Side-chain chemistry of a nanobody against a DUF1871 protein

A binder to the DUF1871 domain-containing protein of Lottiidibacillus patelloidae faced a mostly helical site where small nonpolar patches lay among charged and polar side chains. Covering such a surface displaces water, so the binder had to fit the nonpolar patches while offering partners to the polar groups it buried. All structures and binding outcomes described here were computed by a structure prediction model, and none was measured in the laboratory.

Target sequence: MTIKWREERMRQLNEKILKIIHEWDPYRTEQFSNDAEAADVIQLVHSGLNIEKLSVEIKKVYDHSFEGDLPLSKCRNLAEKVHELFMNSSC

Starting nanobody (VHH), 117 residues: QVQLQESGGGLVQAGGSLRLSCKASGIISIPDVTTWYRQAPGKERELVALIPKGLPPFTVDSVKGRFTISRDNVQNTVYLEMNNLKPEDTAVYYCNAFDQDSTEFYWGQGTQVTVSS

A model of the two together, with the target as the first chain:
């Protein structure tokens, strides 16, 4: 696996993760893309957290940005999808 | 306690190069991910590049082939090598670190990069 191939694979992975985050995001509107929060989630996916910890960190990102209280179960749904995608691409 | 210090920003002409540095202090261990973001006036902060601990780095499409992120574990410093700079790269560049033990994001103060045409 060459460095160029690994970089392109990571780019494709992150594009898929971003699409999943956008489709999941309850605060996203025509006026607010929430790309900053999505970038924070992408960073968290790359940090090596397990699904339980990733769920908590996703909740913290969005609760902070929108002064809300998203259900942890909703954040876990996102965490499961993006974690599985990340782990499959790492093999 | 944890502080990130960016340096290396400045004014450069289009086609020029800069190297940004992000030095971490007050950290006992290497952060799990270090990331460069940028924010142009009136725009949201956007991801530029990230480098996970022990995994390959990546850069976003808009800077592919022009920017390279790297890490010096001895200096506990992450670099963003920026080549062939364009006016659209003008922004404040922020480094950010996430550590899963503390479960906190740590931000630097930002460094201004201005690319003149």
């Amino acid at each position: 696996m060459t460095i160029k191939w690994r970089e392109e694979r990571m780019r494709q992975l992150n594009e898929k993760i971003l699409k999943i985050i956008h489709e999941w995001d309850p605060y996203r509107t025509e006026q607010f893309s929430n790309d900053a929060e999505a970038a924070d989630v992408i960073q968290l996916v790359h940090s090596g957290l397990n699904i339980e910890k990733l769920s908590v960190e996703i909740k913290k990102v969005y609760d902070h940005s929108f002064e809300g209280d998203l259900p942890l179960s909703k954040c876990r749904n996102l965490a499961e999808k993006v974690h599985e995608l990340f782990m499959n691409s790492s093999c | 306690q944890v502080q990130l210090q960016e340096s290396g920003g400045g004014l450069v002409q289009a086609g020029g190069s800069l190297r940004l540095s992000c030095k971490a202090s007050g950290i006992i261990s290497i952060p799990d991910v270090t990331t460069w973001y940028r924010q142009a006036p009136g725009k949201e902060r956007e991801l530029v590049a990230l480098i996970p601990k022990g995994l390959p780095p990546f850069t976003v499409d808009s800077v592919k082939g022009r920017f390279t992120i790297s890490r010096d574990n001895v200096q506990n410093t992450v670099y963003l090598e920026m080549n062939n700079l364009k006016p659209e790269d003008t922004a404040v560049y922020y480094c950010n670190a996430f550590d899963q033990d503390s479960t906190e994001f740590y931000w630097g103060q930002g460094t201004q990069v201005t690319v003149s045409s």

Numbering ran sequentially along each chain and followed no antibody convention. In the starting model, binder T35, Y37 and N96 hydrogen bonded to target Q43, and binder R45 formed a salt bridge with target D40. The CDR3 loop lay over target L44, S47 and E57, while CDR2 reached target R11, N14 and H46. Each step made one or more substitutions in the binder and was compared with the parent sequence, meaning the best design up to that point.

1. Q100→A + T103→S had an essentially neutral predicted effect, and the parent sequence was kept. In CDR3, Q100 had hydrogen bonded to the backbone of target S47 and rested against target L49, whereas alanine only grazed them. T103 had touched target E57 and hydrogen bonded to target K60; serine bonded to E57 instead. Either the lost contacts mattered little or the serine hydroxyl made up for them.

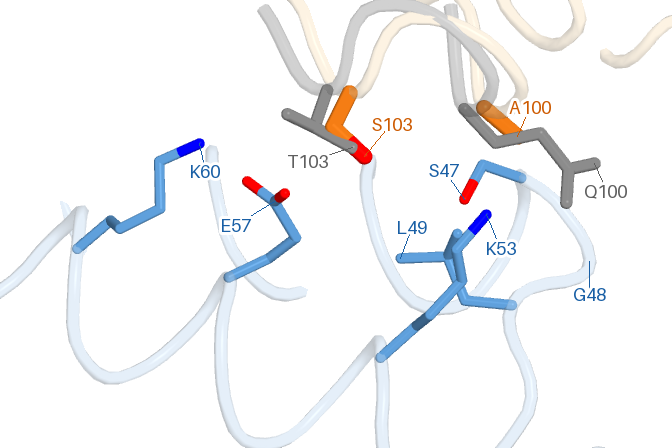
Q100→A + T103→S near target S47, L49, E57 and K60, with old side chains in gray, new ones in orange and target residues in blue. Only one of the repeated predictions is pictured each time, with dashes for its possible hydrogen bonds; a bond that most other predictions lack is treated as absent in the text.

2. For F58→H, the predicted effect was strongly negative. The CDR2 phenylalanine had lain against target R11 and N14, and the variant could not be placed on the target with confidence. Histidine keeps a flat ring but is smaller and more polar, so it probably covered the nonpolar parts of those side chains less well.

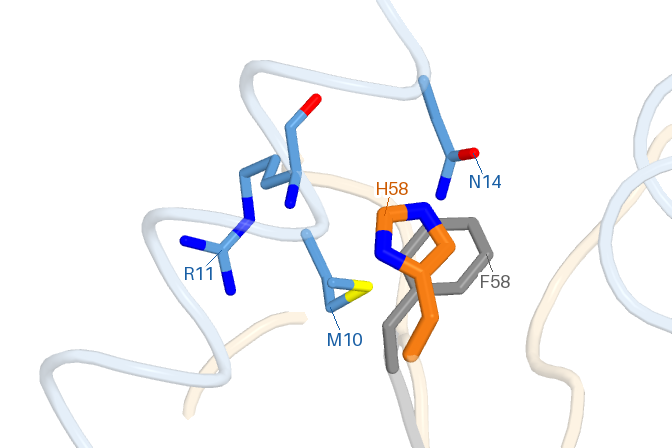
F58→H, superimposed on the parent's pose, beside target M10, R11 and N14.

3. D32→Q + P56→W gave a large negative predicted effect. D32 in CDR1 had touched target S47, and P56 in CDR2 had touched target R6. No reliable binding arrangement emerged for the variant. Exchanging a compact, backbone-restraining proline for bulky tryptophan may have distorted CDR2, although the loss of charge at binder position 32 could also have contributed.

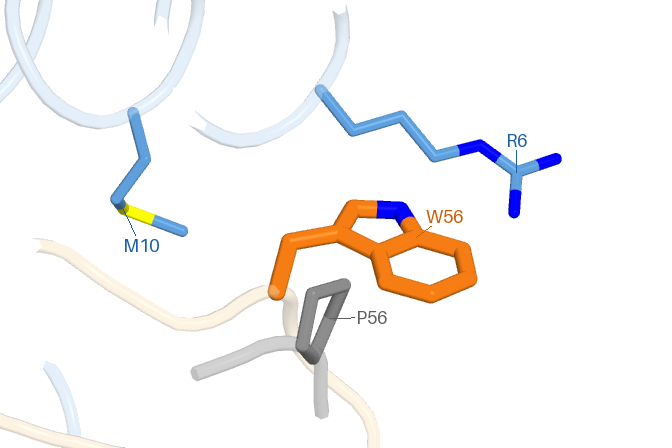
P56→W beside target R6 and M10.

4. With F58→H + F105→W, the predicted effect was strongly negative. F58 had met target R11 and N14, while F105 in CDR3 had covered target D40, Q43 and L44. The variant's position was too uncertain to assign new contacts. Since F58→H alone had caused a large loss, this step revealed little about tryptophan at position 105.

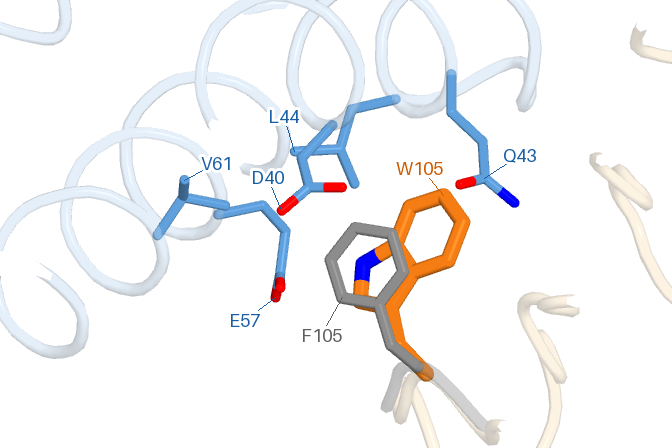
F105→W, overlaid on the parent's pose, near target D40, Q43, L44, E57 and V61.

5. The predicted effect of T103→L was negative. Threonine had sat against target E57 and hydrogen bonded to target K60, and the leucine variant had no dependable placement. Leucine has no hydroxyl to offer these charged neighbours, whereas the serine tolerated in step 1 had kept one.

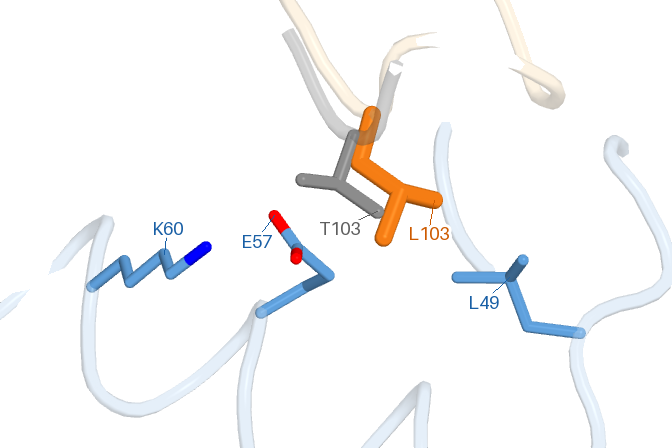
T103→L near target L49, E57 and K60.

6. V33→I + F58→L produced a strongly negative predicted effect. V33 in CDR1 had fitted against target Q43, H46 and S47, and F58 against target R11 and N14. The pair added bulk at the first site and removed an aromatic ring at the second. Either could have impaired the fit, and the modelled complex was too uncertain to show how.

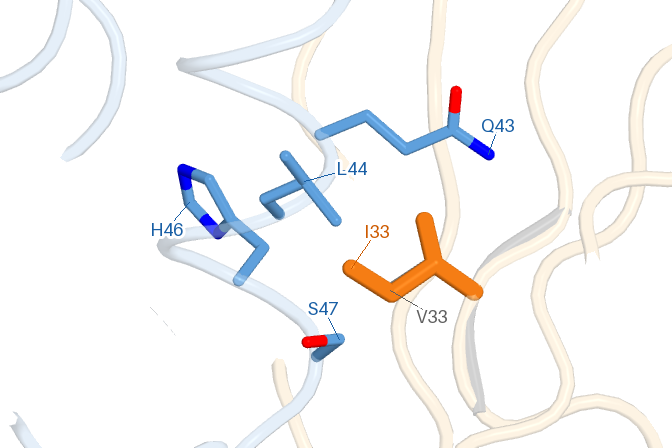
V33→I, placed on the parent's pose, beside target Q43, L44, H46 and S47.

7. When L50→R was introduced, the predicted effect was large and negative. The CDR2 leucine had leaned on target H46, and no trustworthy pose was found with arginine. A long, charged side chain probably suited this close contact poorly, because burying a charge without a partner is costly.

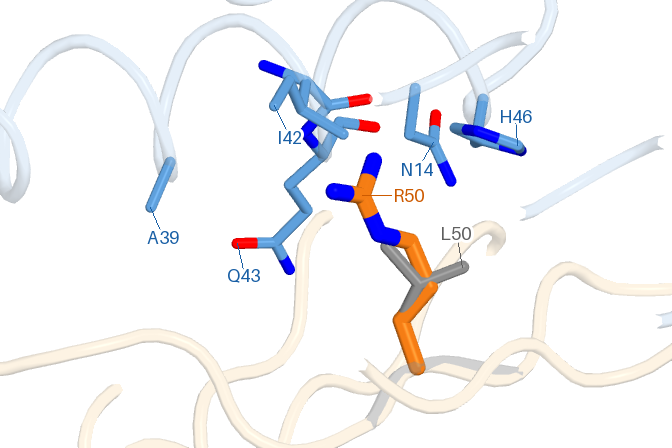
L50→R, superimposed on the parent's pose, near target N14, A39, I42, Q43 and H46.

8. F58→V + F98→W had a strongly negative predicted effect. Valine removed the ring that had faced target R11 and N14, while tryptophan enlarged a CDR3 ring already in contact with target L44, S47, L49 and E57. The new contacts could not be established. The loss agreed with earlier replacements of F58, but crowding at position 98 remained possible.

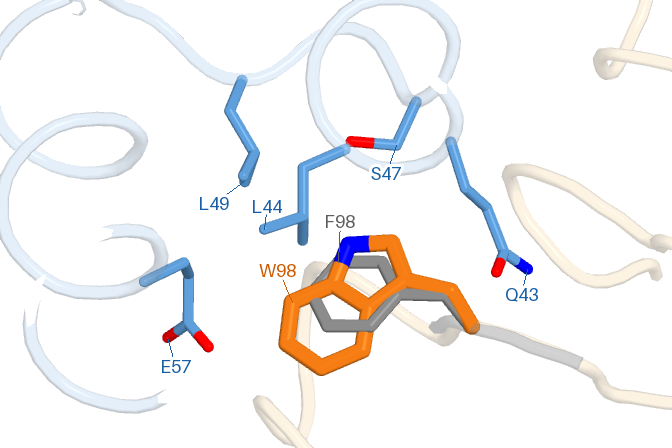
F98→W, overlaid on the parent's pose, among target Q43, L44, S47, L49 and E57.

9. For P52→Y + T103→I, the predicted effect was negative. The nanobody adopted a different pose. P52 in CDR2 had touched target H46, but Y52 lay against target D40, K60, V61 and H64. Binder residue 103 left target E57 and K60 for target N14, where it packed and made a backbone hydrogen bond. Because the whole binder had moved, these contacts said little about either side chain's fit at its original site.

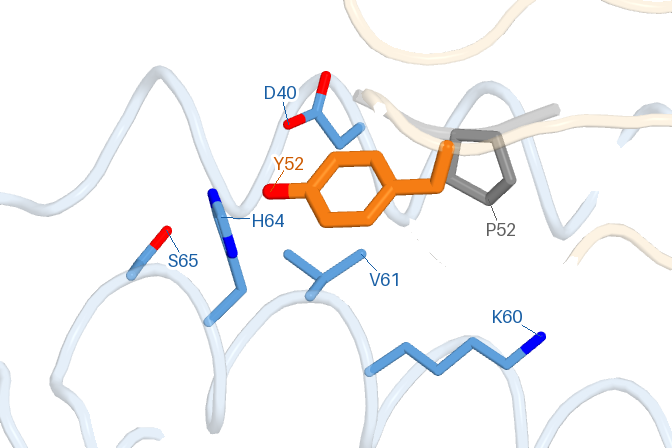
P52→Y, with the parent laid onto the new pose, near target D40, K60, V61 and H64.

10. T103→I alone had a strongly negative predicted effect, and its pose was unresolved. Isoleucine branches like threonine but carries an ethyl group in place of the hydroxyl that had bonded to target K60. Together with the serine and leucine variants, this suggested that a small polar side chain best suited the space beside target E57 and K60.

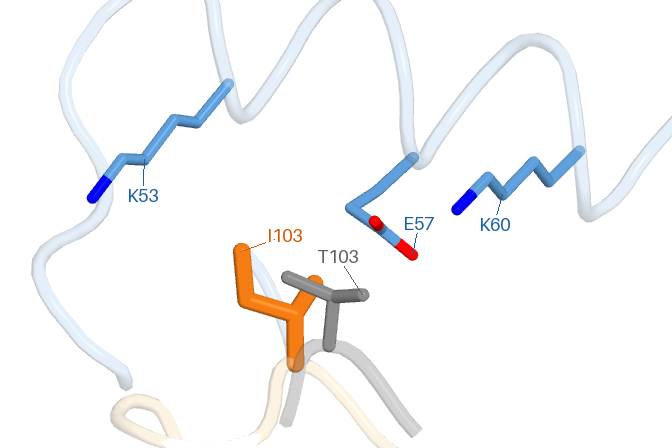
T103→I beside target K53, E57 and K60.

11. P57→S + F98→Y had a positive predicted effect, and the variant became the parent sequence. Tyrosine kept the ring's contacts with target L44, S47, L49 and E57, added packing against target Q43, and hydrogen bonded to E57. In CDR2, residue 57 only brushed target E7 before and after, but binder P56 gained contact with target M10 and binder T59 bonded to target R11. A hydroxyl reaching a carboxylate and a relaxed CDR2 backbone were both plausible causes, and the step did not separate them.

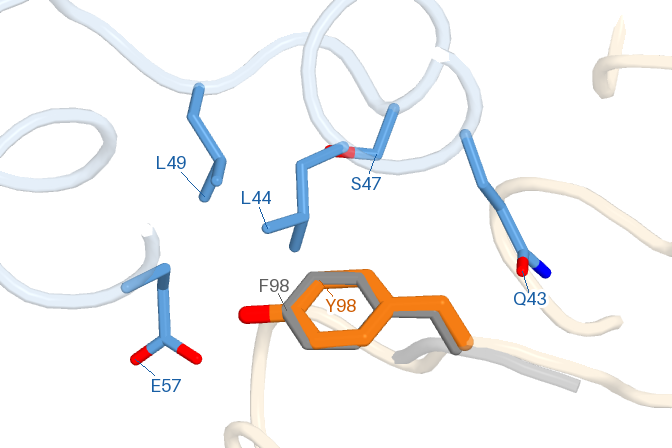
F98→Y among target Q43, L44, S47, L49 and E57.

12. Against the new parent sequence, L50→D + F105→W gave a strongly negative predicted effect. L50 had adjoined target H46, and F105 had covered target D40, Q43 and L44; the variant could not be positioned reliably. As in step 7, a charge at position 50 may have been hard to bury, though the larger ring at 105 could have shared the blame.

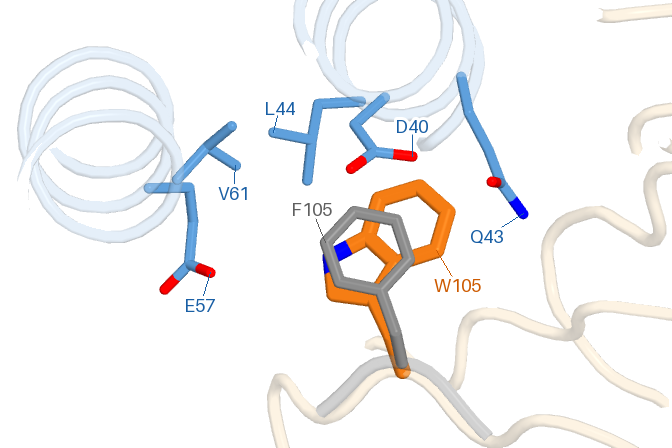
F105→W, placed on the parent's pose, near target D40, Q43, L44, E57 and V61.

13. The predicted effect of G54→D was strongly negative. Neither residue made a lasting contact with the target, so direct interactions did not explain the result. Nearby, binder P56 lost its contact with target M10. Glycine allows backbone angles that other residues resist, and replacing it may have reshaped CDR2.

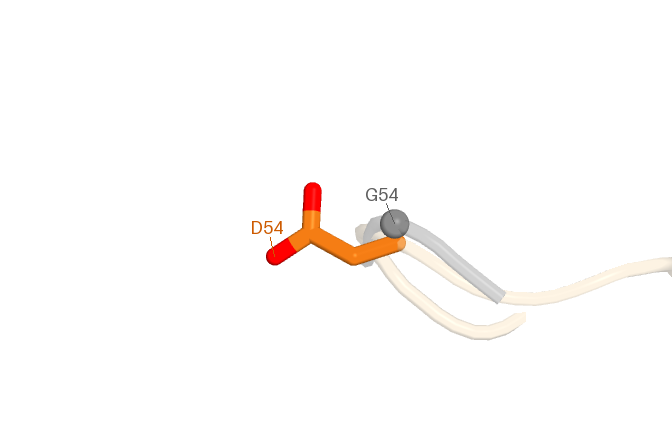
G54→D, with no target residue near enough to be drawn.

14. T35→S + Y98→F brought a large negative predicted effect and left the pose in doubt. T35 in CDR1 had hydrogen bonded to target Q43; serine retained a hydroxyl but lacked the methyl group that may have oriented it. Phenylalanine removed the hydroxyl through which Y98 had presumably bonded to target E57. With both changed, the loss could not be assigned to the reversion alone.

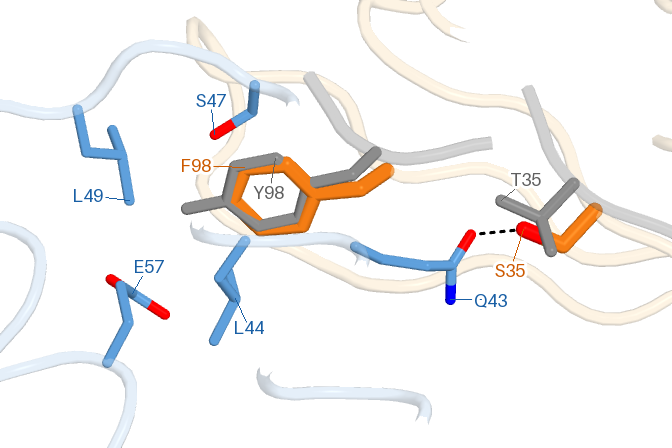
T35→S + Y98→F near target Q43, L44, S47, L49 and E57.

15. With V33→I alone, the predicted effect was strongly negative. Valine had nestled against target Q43, H46 and S47, and the isoleucine variant yielded no convincing complex. That a single extra methylene group cost so much suggested there was little spare room at this position.

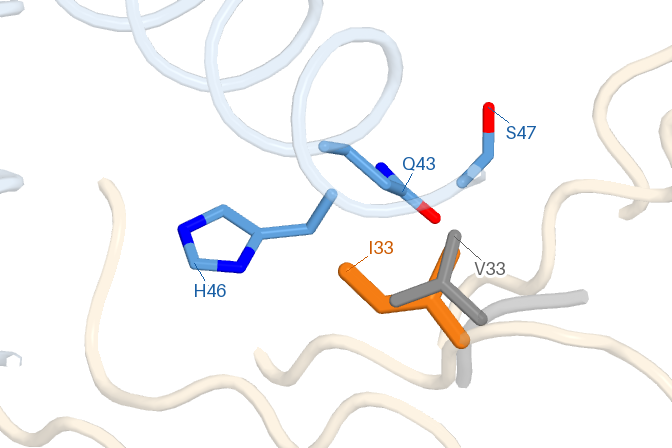
V33→I beside target Q43, H46 and S47.

16. F105→R gave a positive predicted effect and was carried into the parent sequence. Arginine still packed against target D40 and L44, and it added hydrogen bonds to target Q43 and the backbone of D40. Its hydrocarbon stem apparently stood in for the ring while its polar groups found partners; no salt bridge from it to D40 was seen. Elsewhere, binder L47, L50 and F58 gained contacts with target A39, I42 and E15, respectively, while binder P56 parted from target R6 and binder T59 lost its hydrogen bonding to target R11.

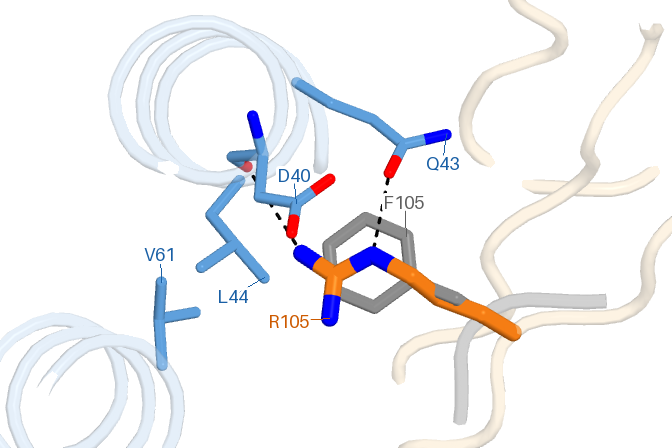
F105→R beside target D40, Q43, L44 and V61.

17. In this parent sequence, F58→H had a strongly negative predicted effect. Phenylalanine had spanned target R11, N14, E15 and I42, whereas histidine reached only R11 and N14, hydrogen bonding to the latter. Binder Y98 picked up contact with target E57, but binder L47 and L50 lost target A39 and I42, and binder D61 lost its backbone hydrogen bond to target E15. The new polar bond apparently could not repay the lost packing.

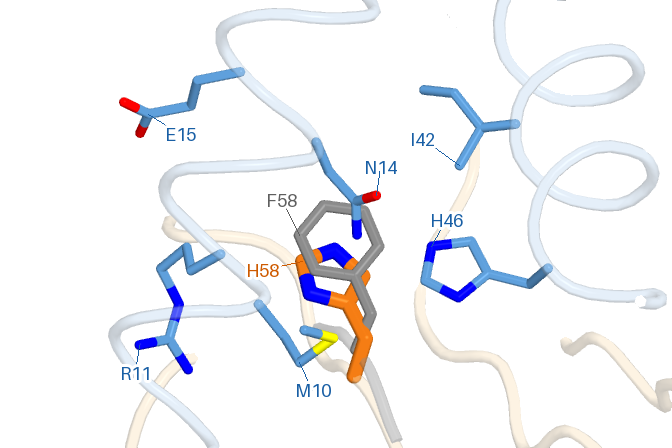
F58→H among target R11, N14, E15 and I42.

18. The predicted effect of P52→S + Q100→S was negative. Serine at 52 exchanged proline's packing against target H46 for a hydrogen bond to it. Serine at 100 only skimmed target S47 and L49, losing glutamine's bond to the S47 backbone, and binder F58 slipped off target I42. A looser CDR2, a shorter reach from CDR3, or both may have been responsible.

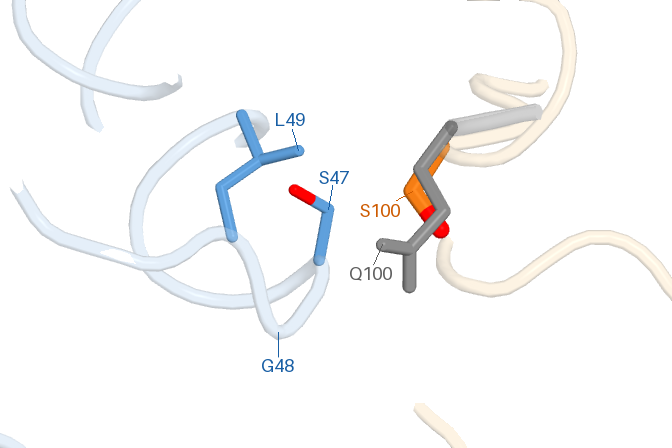
Q100→S beside target S47, G48 and L49.

19. L50→Q + L55→Q resulted in a strongly negative predicted effect. L50 had packed against target I42 and H46, which glutamine scarcely reached, while binder residue 55 stayed against target F86. Binder F58 also lost target E15 and I42, and binder D61 lost its backbone bond to E15. The pattern fitted a need for a nonpolar residue at position 50, although L55→Q was never examined separately.

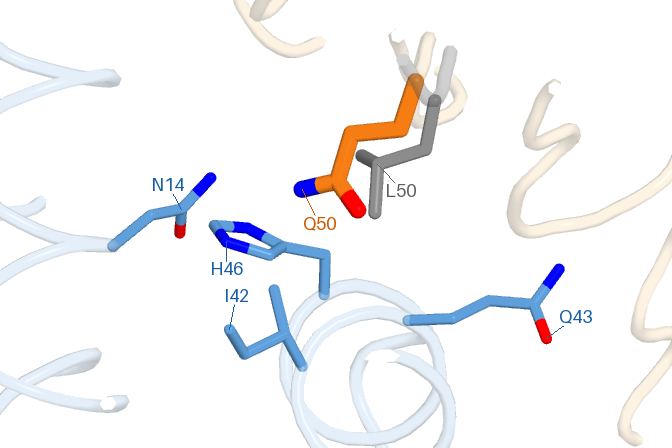
L50→Q near target N14, I42, Q43 and H46.

The best design was the one from step 16, carrying P57→S + F98→Y + F105→R. Relative to the start, the combined predicted effect was strongly positive, although the interface was modelled with only moderate confidence.

Final nanobody: QVQLQESGGGLVQAGGSLRLSCKASGIISIPDVTTWYRQAPGKERELVALIPKGLPSFTVDSVKGRFTISRDNVQNTVYLEMNNLKPEDTAVYYCNAYDQDSTERYWGQGTQVTVSS

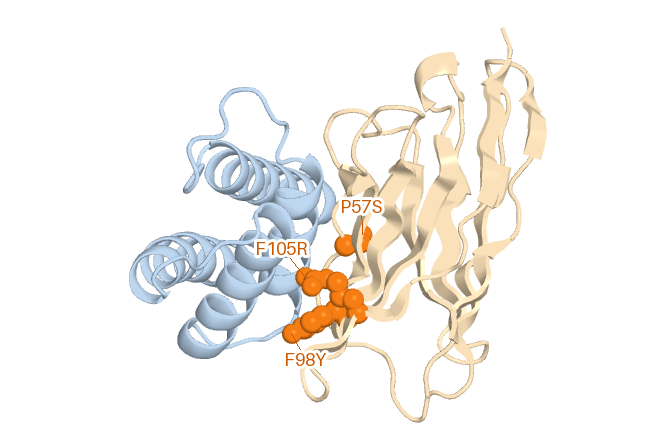
The final complex, with the target in pale blue, the binder in pale orange and the side chains changed by P57→S + F98→Y + F105→R as orange spheres.

The predictions favored a binder that surrounded target Q43 with hydrogen-bonding side chains, here T35, N96 and R105, and met target D40 with framework Y37 and R45. Binder D61 and K64 supplied salt bridges to target R11 and E8. Of these positions, only 105 was varied alone, and there a side chain able both to pack and to hydrogen bond was preferred to phenylalanine. Binder Y98, over target Q43, L44 and S47, was favored jointly with S57, though its bond to target E57 did not persist in the final model.

Around this polar centre, the predictions favored phenylalanine at binder position 58 against target R11, N14, E15 and I42, leucine at 50 against target I42 and H46, and a compact valine at 33. They also favored glycine at 54 and a small hydroxyl-bearing residue at 103. They disfavored extra bulk at 33, charge or polarity at 50, smaller or more polar replacements at 58, and larger hydrophobic side chains at 103.